# Fitting a minibinder to a DUF600 family protein

A phenylalanine juts from the start of a helix in the target, a DUF600 family protein from Gammaproteobacteria. The starting 63-residue minibinder gathers several side chains around it and pairs strands with the target on two edges.

Target: MENSVENLYLTIAQSIVNSIDDDWSISIIRAELTEGSIEFQSEYIPTLSPEQPKYFDVPFEIFEAFEELHAVTSGTDNNWNRATFSLEPSGSFNIDFEWDQALADEIESLNNE

Starting binder: NFRVEGNFAEDEEFRELLANAKSAAAILSRLRERLLIEMGLFSKEIIKKDGEITYVFRRLPPQ

Predicted structure:
């Protein structure tokens, strides 16, 4: 189970590296999960112009990895609907998982219409 | 809320990706994405608003 999750983090990291055609010092993907969909925002800090963050395309592999990640990590005690994944070219990464109750309430409200 | 940290500096595949040309993997990724969308399995929408870009993916139900 932990190896499976670590492989998902590796897939996300590899996909980020593949998606950035530039020299960068840090990259970030922010994910917001709703019913049947995931919304992503992406940015990286270019090494040569660190004051100007840039976007990078979020490929299907990242969507697929986050779907699987949610499926294997969400449980009664650890559910989440937001994640922020950050990566440095050194290989250092972190991911912060968050439960946004306002988002969950909004989705439930739409389902009851 | 919870946080996971790690490091892929010793992962050989990750290091090789950083050191080598990435164009073949990027091309294959784009081709696979296009195929899956054309098969009706997913949708991908790019929303540009107020200087922000949001990528929206939806998994489509099988029919």
């Amino acid at each position: 189970m932990e190896n499976s999750v670590e492989n998902l983090y590796l897939t996300i990291a590899q996909s980020i590296v593949n998606s950035i055609d530039d020299d960068w010092s840090i990259s970030i993907i922010r994910a917001e999960l709703t019913e049947g969909s995931i919304e992503f925002q992406s940015e990286y800090i270019p090494t040569l112009s660190p004051e100007q963050p840039k976007y990078f395309d979020v490929p299907f592999e990242i969507f697929e990895a986050f779907e699987e990640l949610h499926a294997v990590t969400s449980g009664t005690d650890n559910n989440w609907n937001r994640a922020t994944f950050s990566l440095e070219p050194s290989g250092s990464f972190n991911i912060d998982f968050e439960w946004d109750q306002a988002l969950a309430d909004e989705i439930e409200s739409l389902n009851n219409e | 809320n919870f946080r996971v940290e790690g490091n892929f500096a010793e992962d050989e595949e990750f290091r090789e990706l950083l050191a080598n040309a990435k164009s073949a993997a990027a091309i294959l990724s784009r081709l696979r994405e296009r195929l899956l969308i054309e098969m009706g399995l997913f949708s991908k929408e790019i929303i540009k608003k107020d200087g922000e870009i949001t990528y929206v993916f939806r998994r489509l139900p099988p029919q």

All structures here are models, and all binding outcomes are computed from them rather than measured. Each step makes swaps in the template, the best design so far, and is compared with it. Residues belong to the binder unless introduced as the target's.

## Step 1: p.Asn1Phe, p.Phe8Trp

Asn1 hydrogen-bonds to the backbone of target Trp99, and Phe8 lies against target Tyr9, Leu10, Ala13 and Phe93. What do bulkier residues do?

Prediction: Binding is reduced. Trp8 additionally reaches target Leu87, but Phe1 loses the hydrogen bond and Asp11 leaves target Leu10. The added bulk apparently does not compensate.

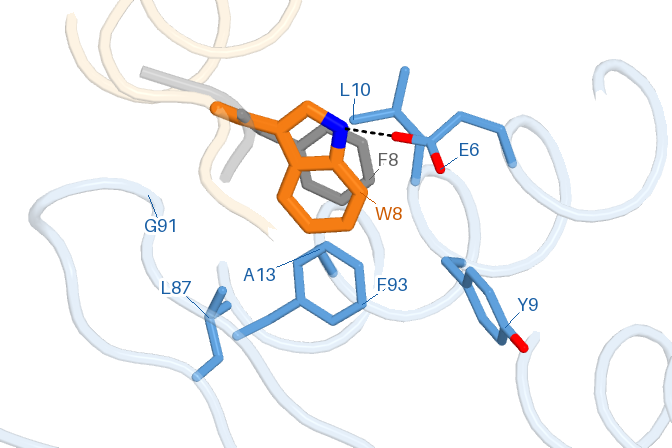
The p.Phe8Trp swap near target Tyr9, Leu10 and Phe93, with the old side chain gray, the new one orange and target residues blue. The close-ups each come from a single predicted structure, whose polar contacts are dashed; a bond that most other predictions lack is treated as absent in the text.

## Step 2: p.Asn7Tyr, p.Arg58Phe

Asn7 touches target Gly91 and Ser92; Arg58 touches target Ser37. How do aromatic rings fare here?

Prediction: This is a poorer predicted binder. Tyr7 adds target Ser90, while Phe58 takes up Phe57's role against target Phe40, Val58, Phe60 and Phe63. The strand seems to slip, costing Tyr55 its backbone pairing.

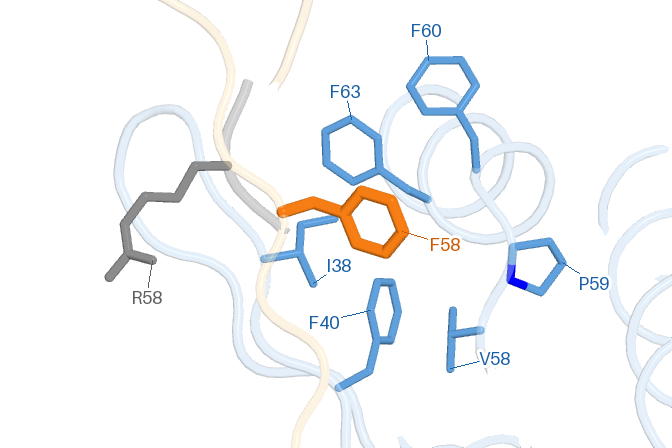
The p.Arg58Phe swap near target Phe40, Phe60 and Phe63, with the old binder overlaid on the new pose.

## Step 3: p.Gly6Val, p.Arg32Glu

Gly6 pairs with the backbone of target Phe93, and Arg32 forms salt bridges with target Glu61 and Glu64. What follows from branching one and reversing the other's charge?

Prediction: Binding is greatly reduced, and the binder cannot be placed reliably. Crowding at position 6 or repulsion between glutamates could be responsible.

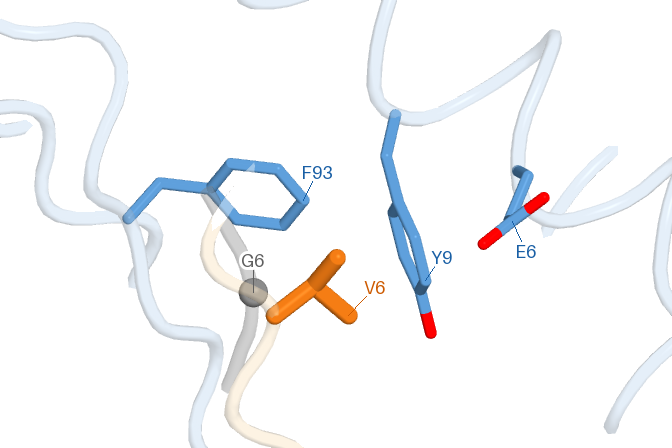
The p.Gly6Val swap near target Tyr9 and Phe93.

## Step 4: p.Arg58His, p.Arg59Asn

Arg58 rests on target Ser37, and Arg59 forms a salt bridge with target Glu67. Can other polar residues serve?

Prediction: The pair is predicted to impair binding. His58 keeps its contact; Asn59 touches target Phe63 and hydrogen-bonds to target Glu67. That neutral bond may be worth less than the salt bridge.

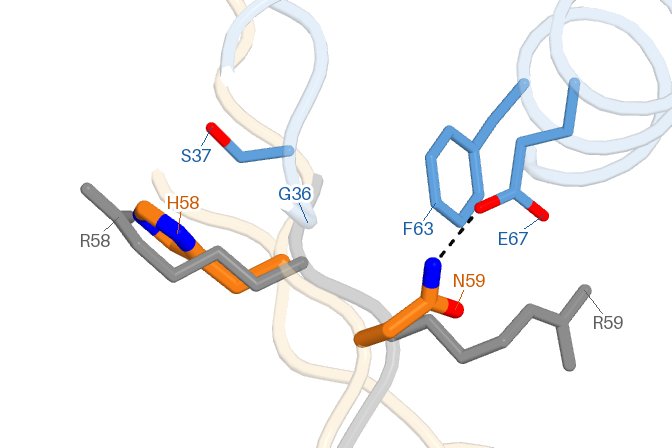
The p.Arg59Asn and p.Arg58His swaps near target Ser37, Phe63 and Glu67.

## Step 5: p.Ile53Val, p.Arg58Lys

Ile53 leans on target Tyr55, and Arg58 on target Ser37. What do two conservative swaps do?

Prediction: Binding is improved, and this becomes the template. Both residues keep their partners, while Arg59 loses its backbone bond to target Gly36. The contacts do not explain the gain.

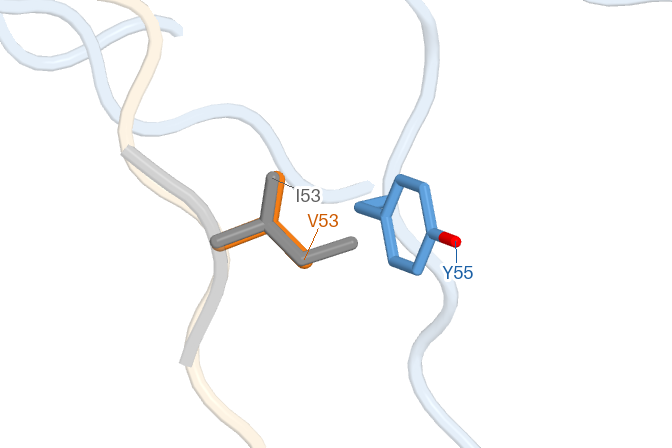
The p.Ile53Val swap beside target Tyr55.

## Step 6: p.Val4Ala, p.Glu52Lys, p.Tyr55Ile

Val4 touches target Tyr9 and Ile95, Glu52 hydrogen-bonds to target Gln41, and Tyr55 to the backbone of target Phe56. How does this trio fare?

Prediction: It is inferior by the score. Strand pairing survives, but Ala4 no longer presses on target Ile95, Lys52 finds no stable partner, and Ile55 lacks the hydroxyl bond. Any of these losses could matter.

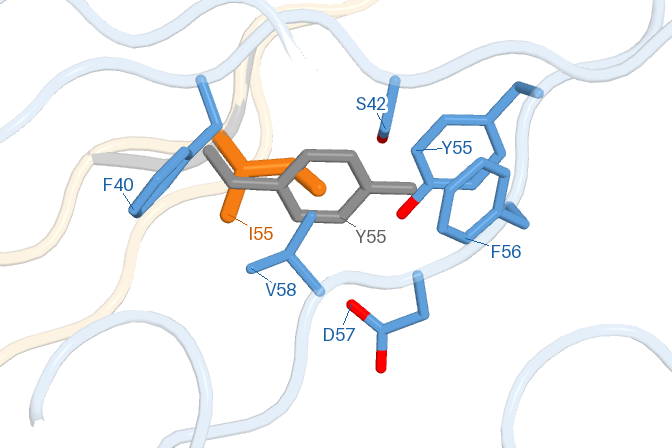
The p.Tyr55Ile swap near target Phe40, Phe56 and Val58.

## Step 7: p.Arg3Ser, p.Lys44Leu, p.Phe57Leu

Arg3 and Lys44 form salt bridges with target Asp96 and Asp57, respectively. Phe57 nestles among target Phe40, Val58, Pro59, Phe60 and Phe63. What do smaller, uncharged residues do?

Prediction: This is a much poorer predicted binder. Ser3 only hydrogen-bonds to target Asp96, Leu44 disengages, and Leu57 misses target Pro59 and Phe60. The two lost salt bridges are plausible causes, although Arg30 picks up target Asp57.

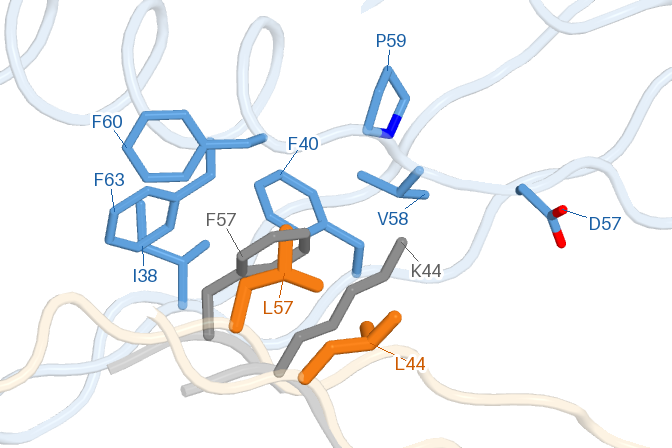
The p.Phe57Leu and p.Lys44Leu swaps near target Phe40, Asp57 and Phe60.

## Step 8: p.Gly6Asn, p.Asp11Asn

Gly6 pairs with target Phe93, and Asp11 touches target Leu10. Does asparagine suit these positions?

Prediction: Binding is reduced. Both contacts persist, and Asn6 also presses against target Phe93. As with valine, a side chain at position 6 may be unwelcome, though neither was tested alone.

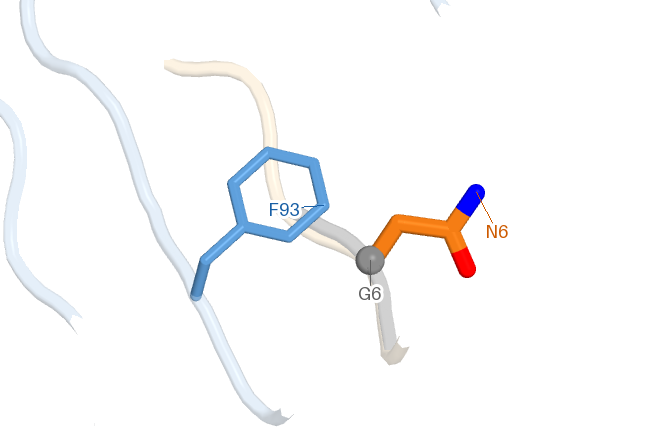
The p.Gly6Asn swap beside target Phe93.

## Step 9: p.Asn7His, p.Thr54Lys, p.Tyr55Gln

Asn7 touches target Ser92, Thr54 only grazes the strand around target Glu39, and Tyr55 lies on target Asp57 and Val58. What do these polar replacements bring?

Prediction: They are predicted to impair binding severely. His7 hydrogen-bonds to target Ser92, Lys54 forms a salt bridge with target Glu39, and Gln55 bonds to target Ser42, Phe56 and Val58. These links perhaps cannot replace the tyrosine ring.

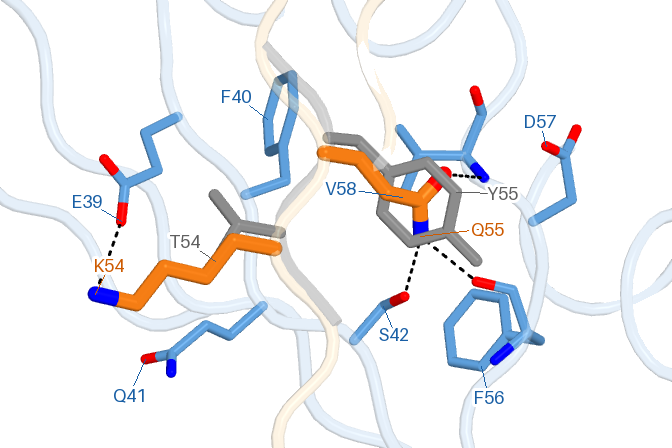
The p.Tyr55Gln and p.Thr54Lys swaps near target Glu39, Ser42 and Val58.

## Step 10: p.Leu18Arg, p.Glu33Lys

Leu18 contacts target Val17 and Pro89. Glu33 bonds to the backbone of target Phe60 but sits near the like charge of target Asp57. What does positive charge do?

Prediction: Binding is sharply reduced. Arg18 bonds to the backbone of target Pro89, but brings charge into a nonpolar patch. Lys33 gains a salt bridge with target Asp57 yet loses its backbone bond, and Arg32 parts from target Glu61. Either swap could be costly.

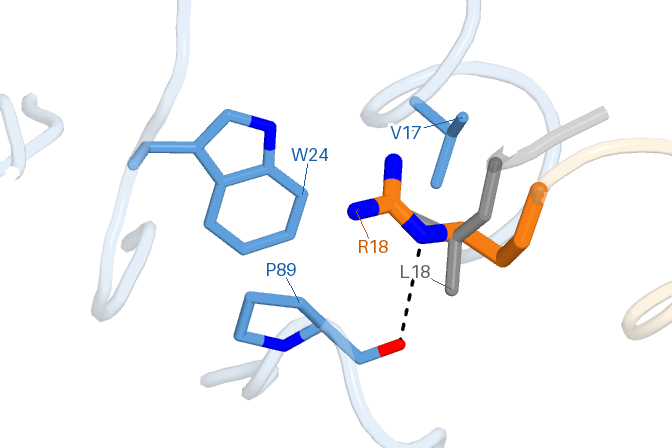
The p.Leu18Arg swap near target Val17, Trp24 and Pro89.

## Step 11: p.Phe2Ile, p.Glu52Val, p.Lys58Met

Phe2 lies on target Phe97, Glu52 bonds to target Gln41, and Lys58 touches target Ser37. How do aliphatic side chains compare?

Prediction: The design is inferior by the score. All three keep their neighbors, and Ile2 adds target Asn78. Losing the aromatic contact or Glu52's hydrogen bond may account for the drop.

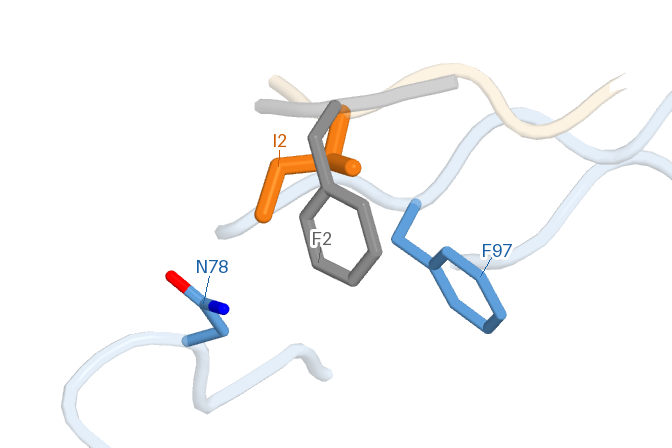
The p.Phe2Ile swap near target Asn78 and Phe97.

## Step 12: p.Leu18Ile, p.Leu36Met

Leu18 meets target Val17 and Pro89, and Leu36 meets target Phe60. Does reshaping them matter?

Prediction: Binding is reduced, although the partners stay the same. The contacts offer no explanation; isoleucine's weaker helix preference might contribute.

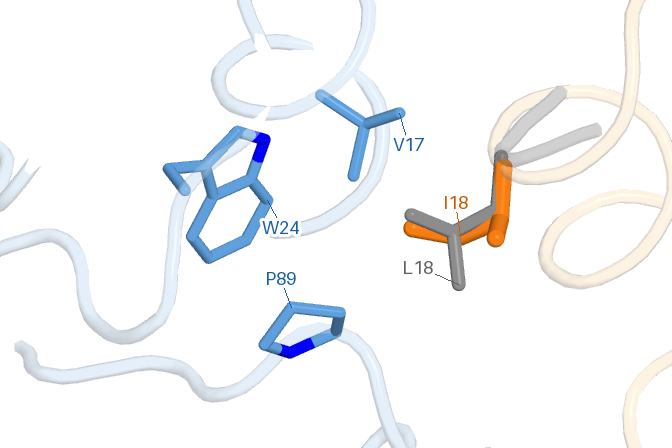
The p.Leu18Ile swap near target Val17 and Pro89.

## Step 13: p.Val4Ala, p.Glu5Trp

Val4 touches target Tyr9 and Ile95, and Glu5 touches target Asn94. What if one shrinks and the other grows?

Prediction: The result is a poorer predicted binder. Ala4 again loses side-chain contact with target Ile95, a possible cause. Trp5 finds no new partner, and Arg3 no longer rests on target Asn94.

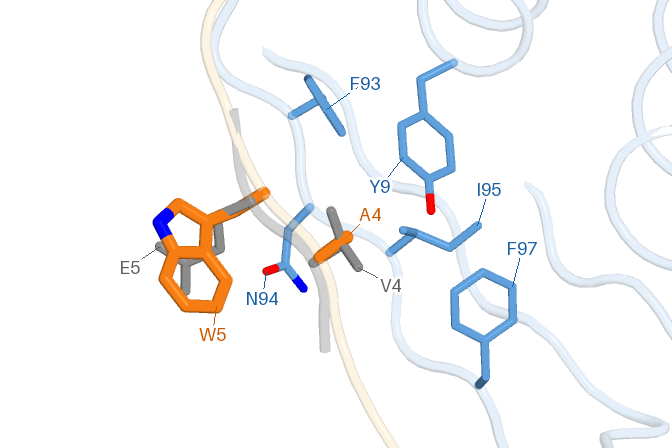
The p.Val4Ala and p.Glu5Trp swaps near target Tyr9, Asn94 and Ile95.

## Step 14: p.Arg3Ile, p.Phe8Leu, p.Val53Leu

Arg3 bonds to target Asn94 and Asp96, Phe8 contacts the helix around target Leu10, and Val53 touches target Tyr55. What do these nonpolar swaps do?

Prediction: They are predicted to impair binding. Leu53 gains a backbone bond to target Tyr55, while Leu8 leaves target Tyr9 and Ala13. Ile3 gives up both polar links, probably the larger cost.

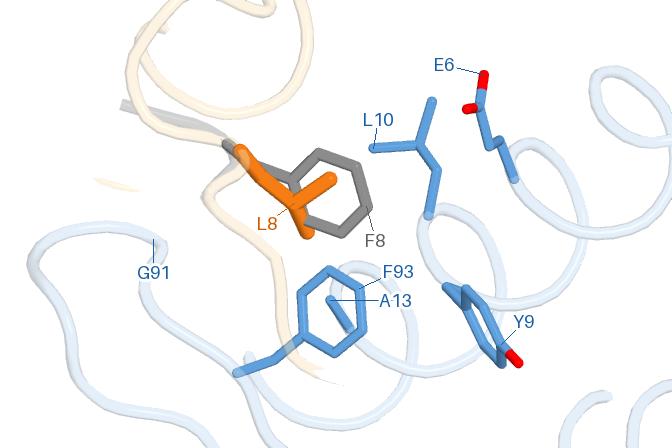
The p.Phe8Leu swap near target Tyr9, Leu10 and Phe93.

## Step 15: p.Phe8Ala, p.Leu17Ala

Phe8 lies against target Tyr9, Leu10, Ala13 and Phe93; Leu17 against target Gln14, Val17 and Asn18. What does trimming both do?

Prediction: This is a better predicted binder and the new template. Ala8 keeps only its backbone bond to target Gly91, and Ala17 only target Val17. Asp11 and Glu13 now reach target Gln14, so less bulk may let this region settle differently.

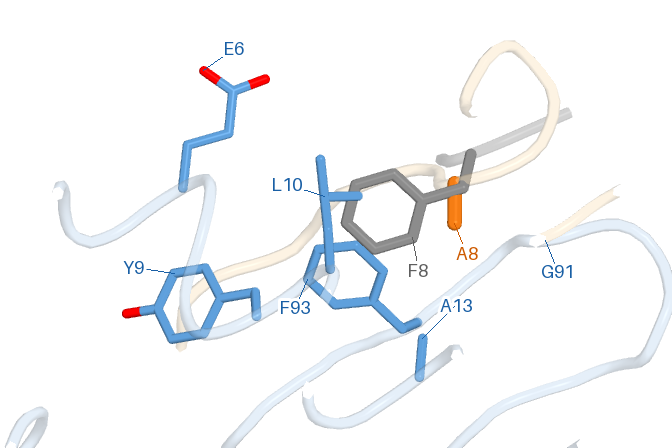
The p.Phe8Ala swap near target Leu10, Gly91 and Phe93.

## Step 16: p.Ala8Gly, p.Leu18Arg

Ala8 pairs with target Gly91, and Leu18 contacts target Val17 and Pro89. How do glycine and arginine fare together?

Prediction: Binding is greatly reduced. Gly8 keeps the pairing, and Arg18 again bonds to the backbone of target Pro89. Arginine here has now accompanied two large drops, making it the likelier cause, though glycine may also loosen the loop.

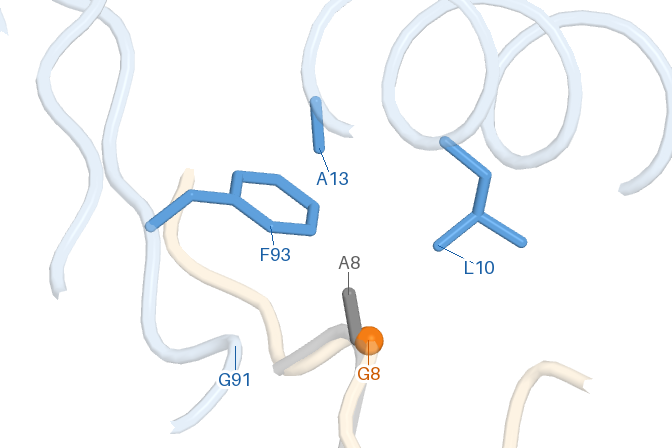
The p.Ala8Gly swap near target Gly91 and Phe93.

## Step 17: p.Phe2Leu, p.Arg3Lys

Phe2 touches target Asn78 and Phe97, and Arg3 bonds to target Asn94 and Asp96. Can similar residues stand in?

Prediction: The design is far inferior by the score. Leu2 loses target Asn78, Lys3 merely touches target Asp96, and Asn1 loses its bond to target Trp99. Charge alone seems unable to reproduce arginine's forked hydrogen bonding, and the missing ring may also count.

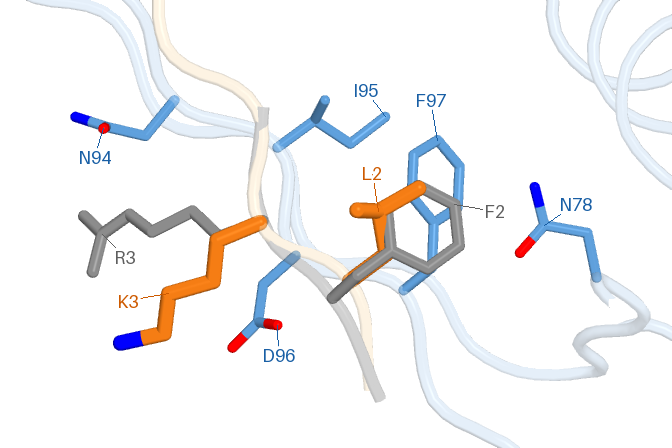
The p.Phe2Leu and p.Arg3Lys swaps near target Asn94, Asp96 and Phe97.

## Step 18: p.Val53Ile, p.Tyr55Phe

Val53 touches target Tyr55, while the binder's own Tyr55 bonds to the backbone of target Phe56. What does adding a methyl and removing a hydroxyl do?

Prediction: The pair is predicted to impair binding severely. Ile53 keeps its partner, and Phe55 stays in contact but loses the hydroxyl bond. Alongside the isoleucine and glutamine variants, this suggests position 55 needs both ring and hydroxyl, although undoing p.Ile53Val may contribute.

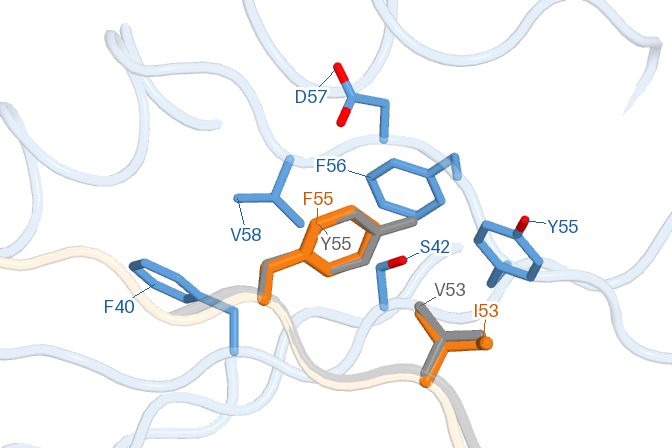
The p.Tyr55Phe and p.Val53Ile swaps near target Tyr55, Phe56 and Val58.

## Step 19: p.Ala21Gly, p.Glu33Asp, p.Phe57Leu

Ala21 has no lasting target contact, Glu33 bonds to target Phe60 near target Asp57, and Phe57 sits between target Phe40 and Phe63. What does shortening all three do?

Prediction: Binding is improved, and this becomes the template. Gly21 stays clear of the target. Asp33 keeps the backbone bond, touches target Pro59 and escapes the like charge, which may help. Leu57 retains every partner except target Pro59, and Ile37 reaches target Phe60, though Ser29 and Arg32 leave target Glu61. Leucine's presence here suggests that step 7 suffered mainly from its other swaps.

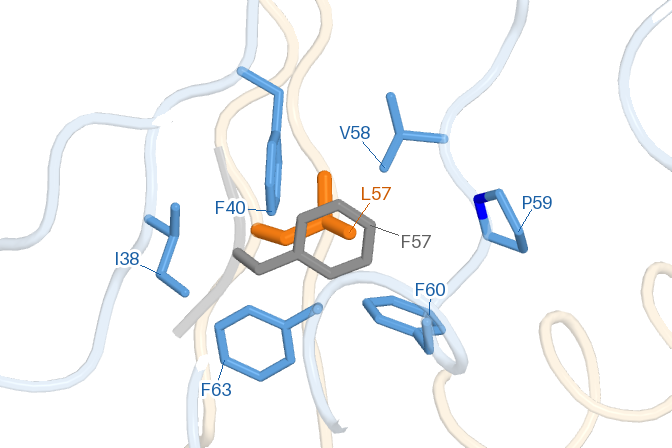
The p.Phe57Leu swap near target Phe40, Phe60 and Phe63.

## The resulting design

The best design carries the swaps from steps 5, 15 and 19. It is a far better predicted binder than the start, with a confidently modeled interface.

Final binder: NFRVEGNAAEDEEFREALANGKSAAAILSRLRDRLLIEMGLFSKEIIKKDGEVTYVLKRLPPQ

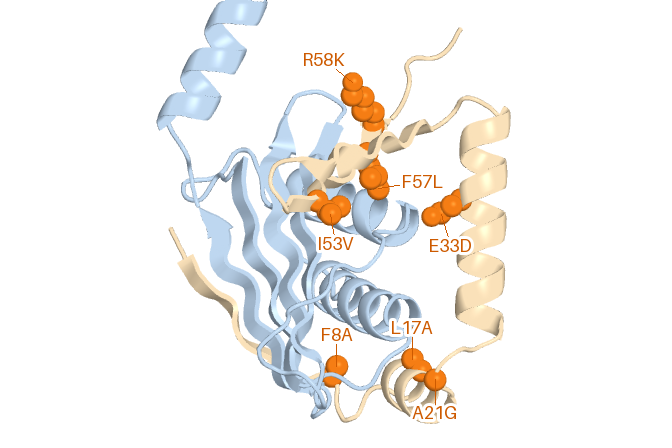
The whole final complex, with the target pale blue, the binder pale orange and side chains changed from the start as orange spheres.

## What this target wants

Because swaps always came in groups, preferences at single positions are inferences. The predictions favor backbone pairing along two target edges, Gly91 to Phe97 and Gly36 to Phe40. On the first, they favor aromatic Phe2, Arg3 facing target Asn94 and Asp96, Val4 and an unencumbered Gly6. On the second, they favor small Val53, Tyr55 with its ring and hydroxyl, and Lys58.

Target Phe60 is best surrounded by nonpolar Leu36, Ile37, Phe42 and Leu57, with a short acid at position 33 bonding to its backbone. Nearby, the predictions favor positive Lys44, Arg32 and Arg59 opposite target Asp57, Glu64 and Glu67, respectively. Along the helix bearing target Val17, they favor Phe14 and Leu18 beside small alanines at 8 and 17.

They disfavor arginine at 18, an acid at 32, an aromatic at 58, and giving up Arg3 or Tyr55, even for close chemical relatives.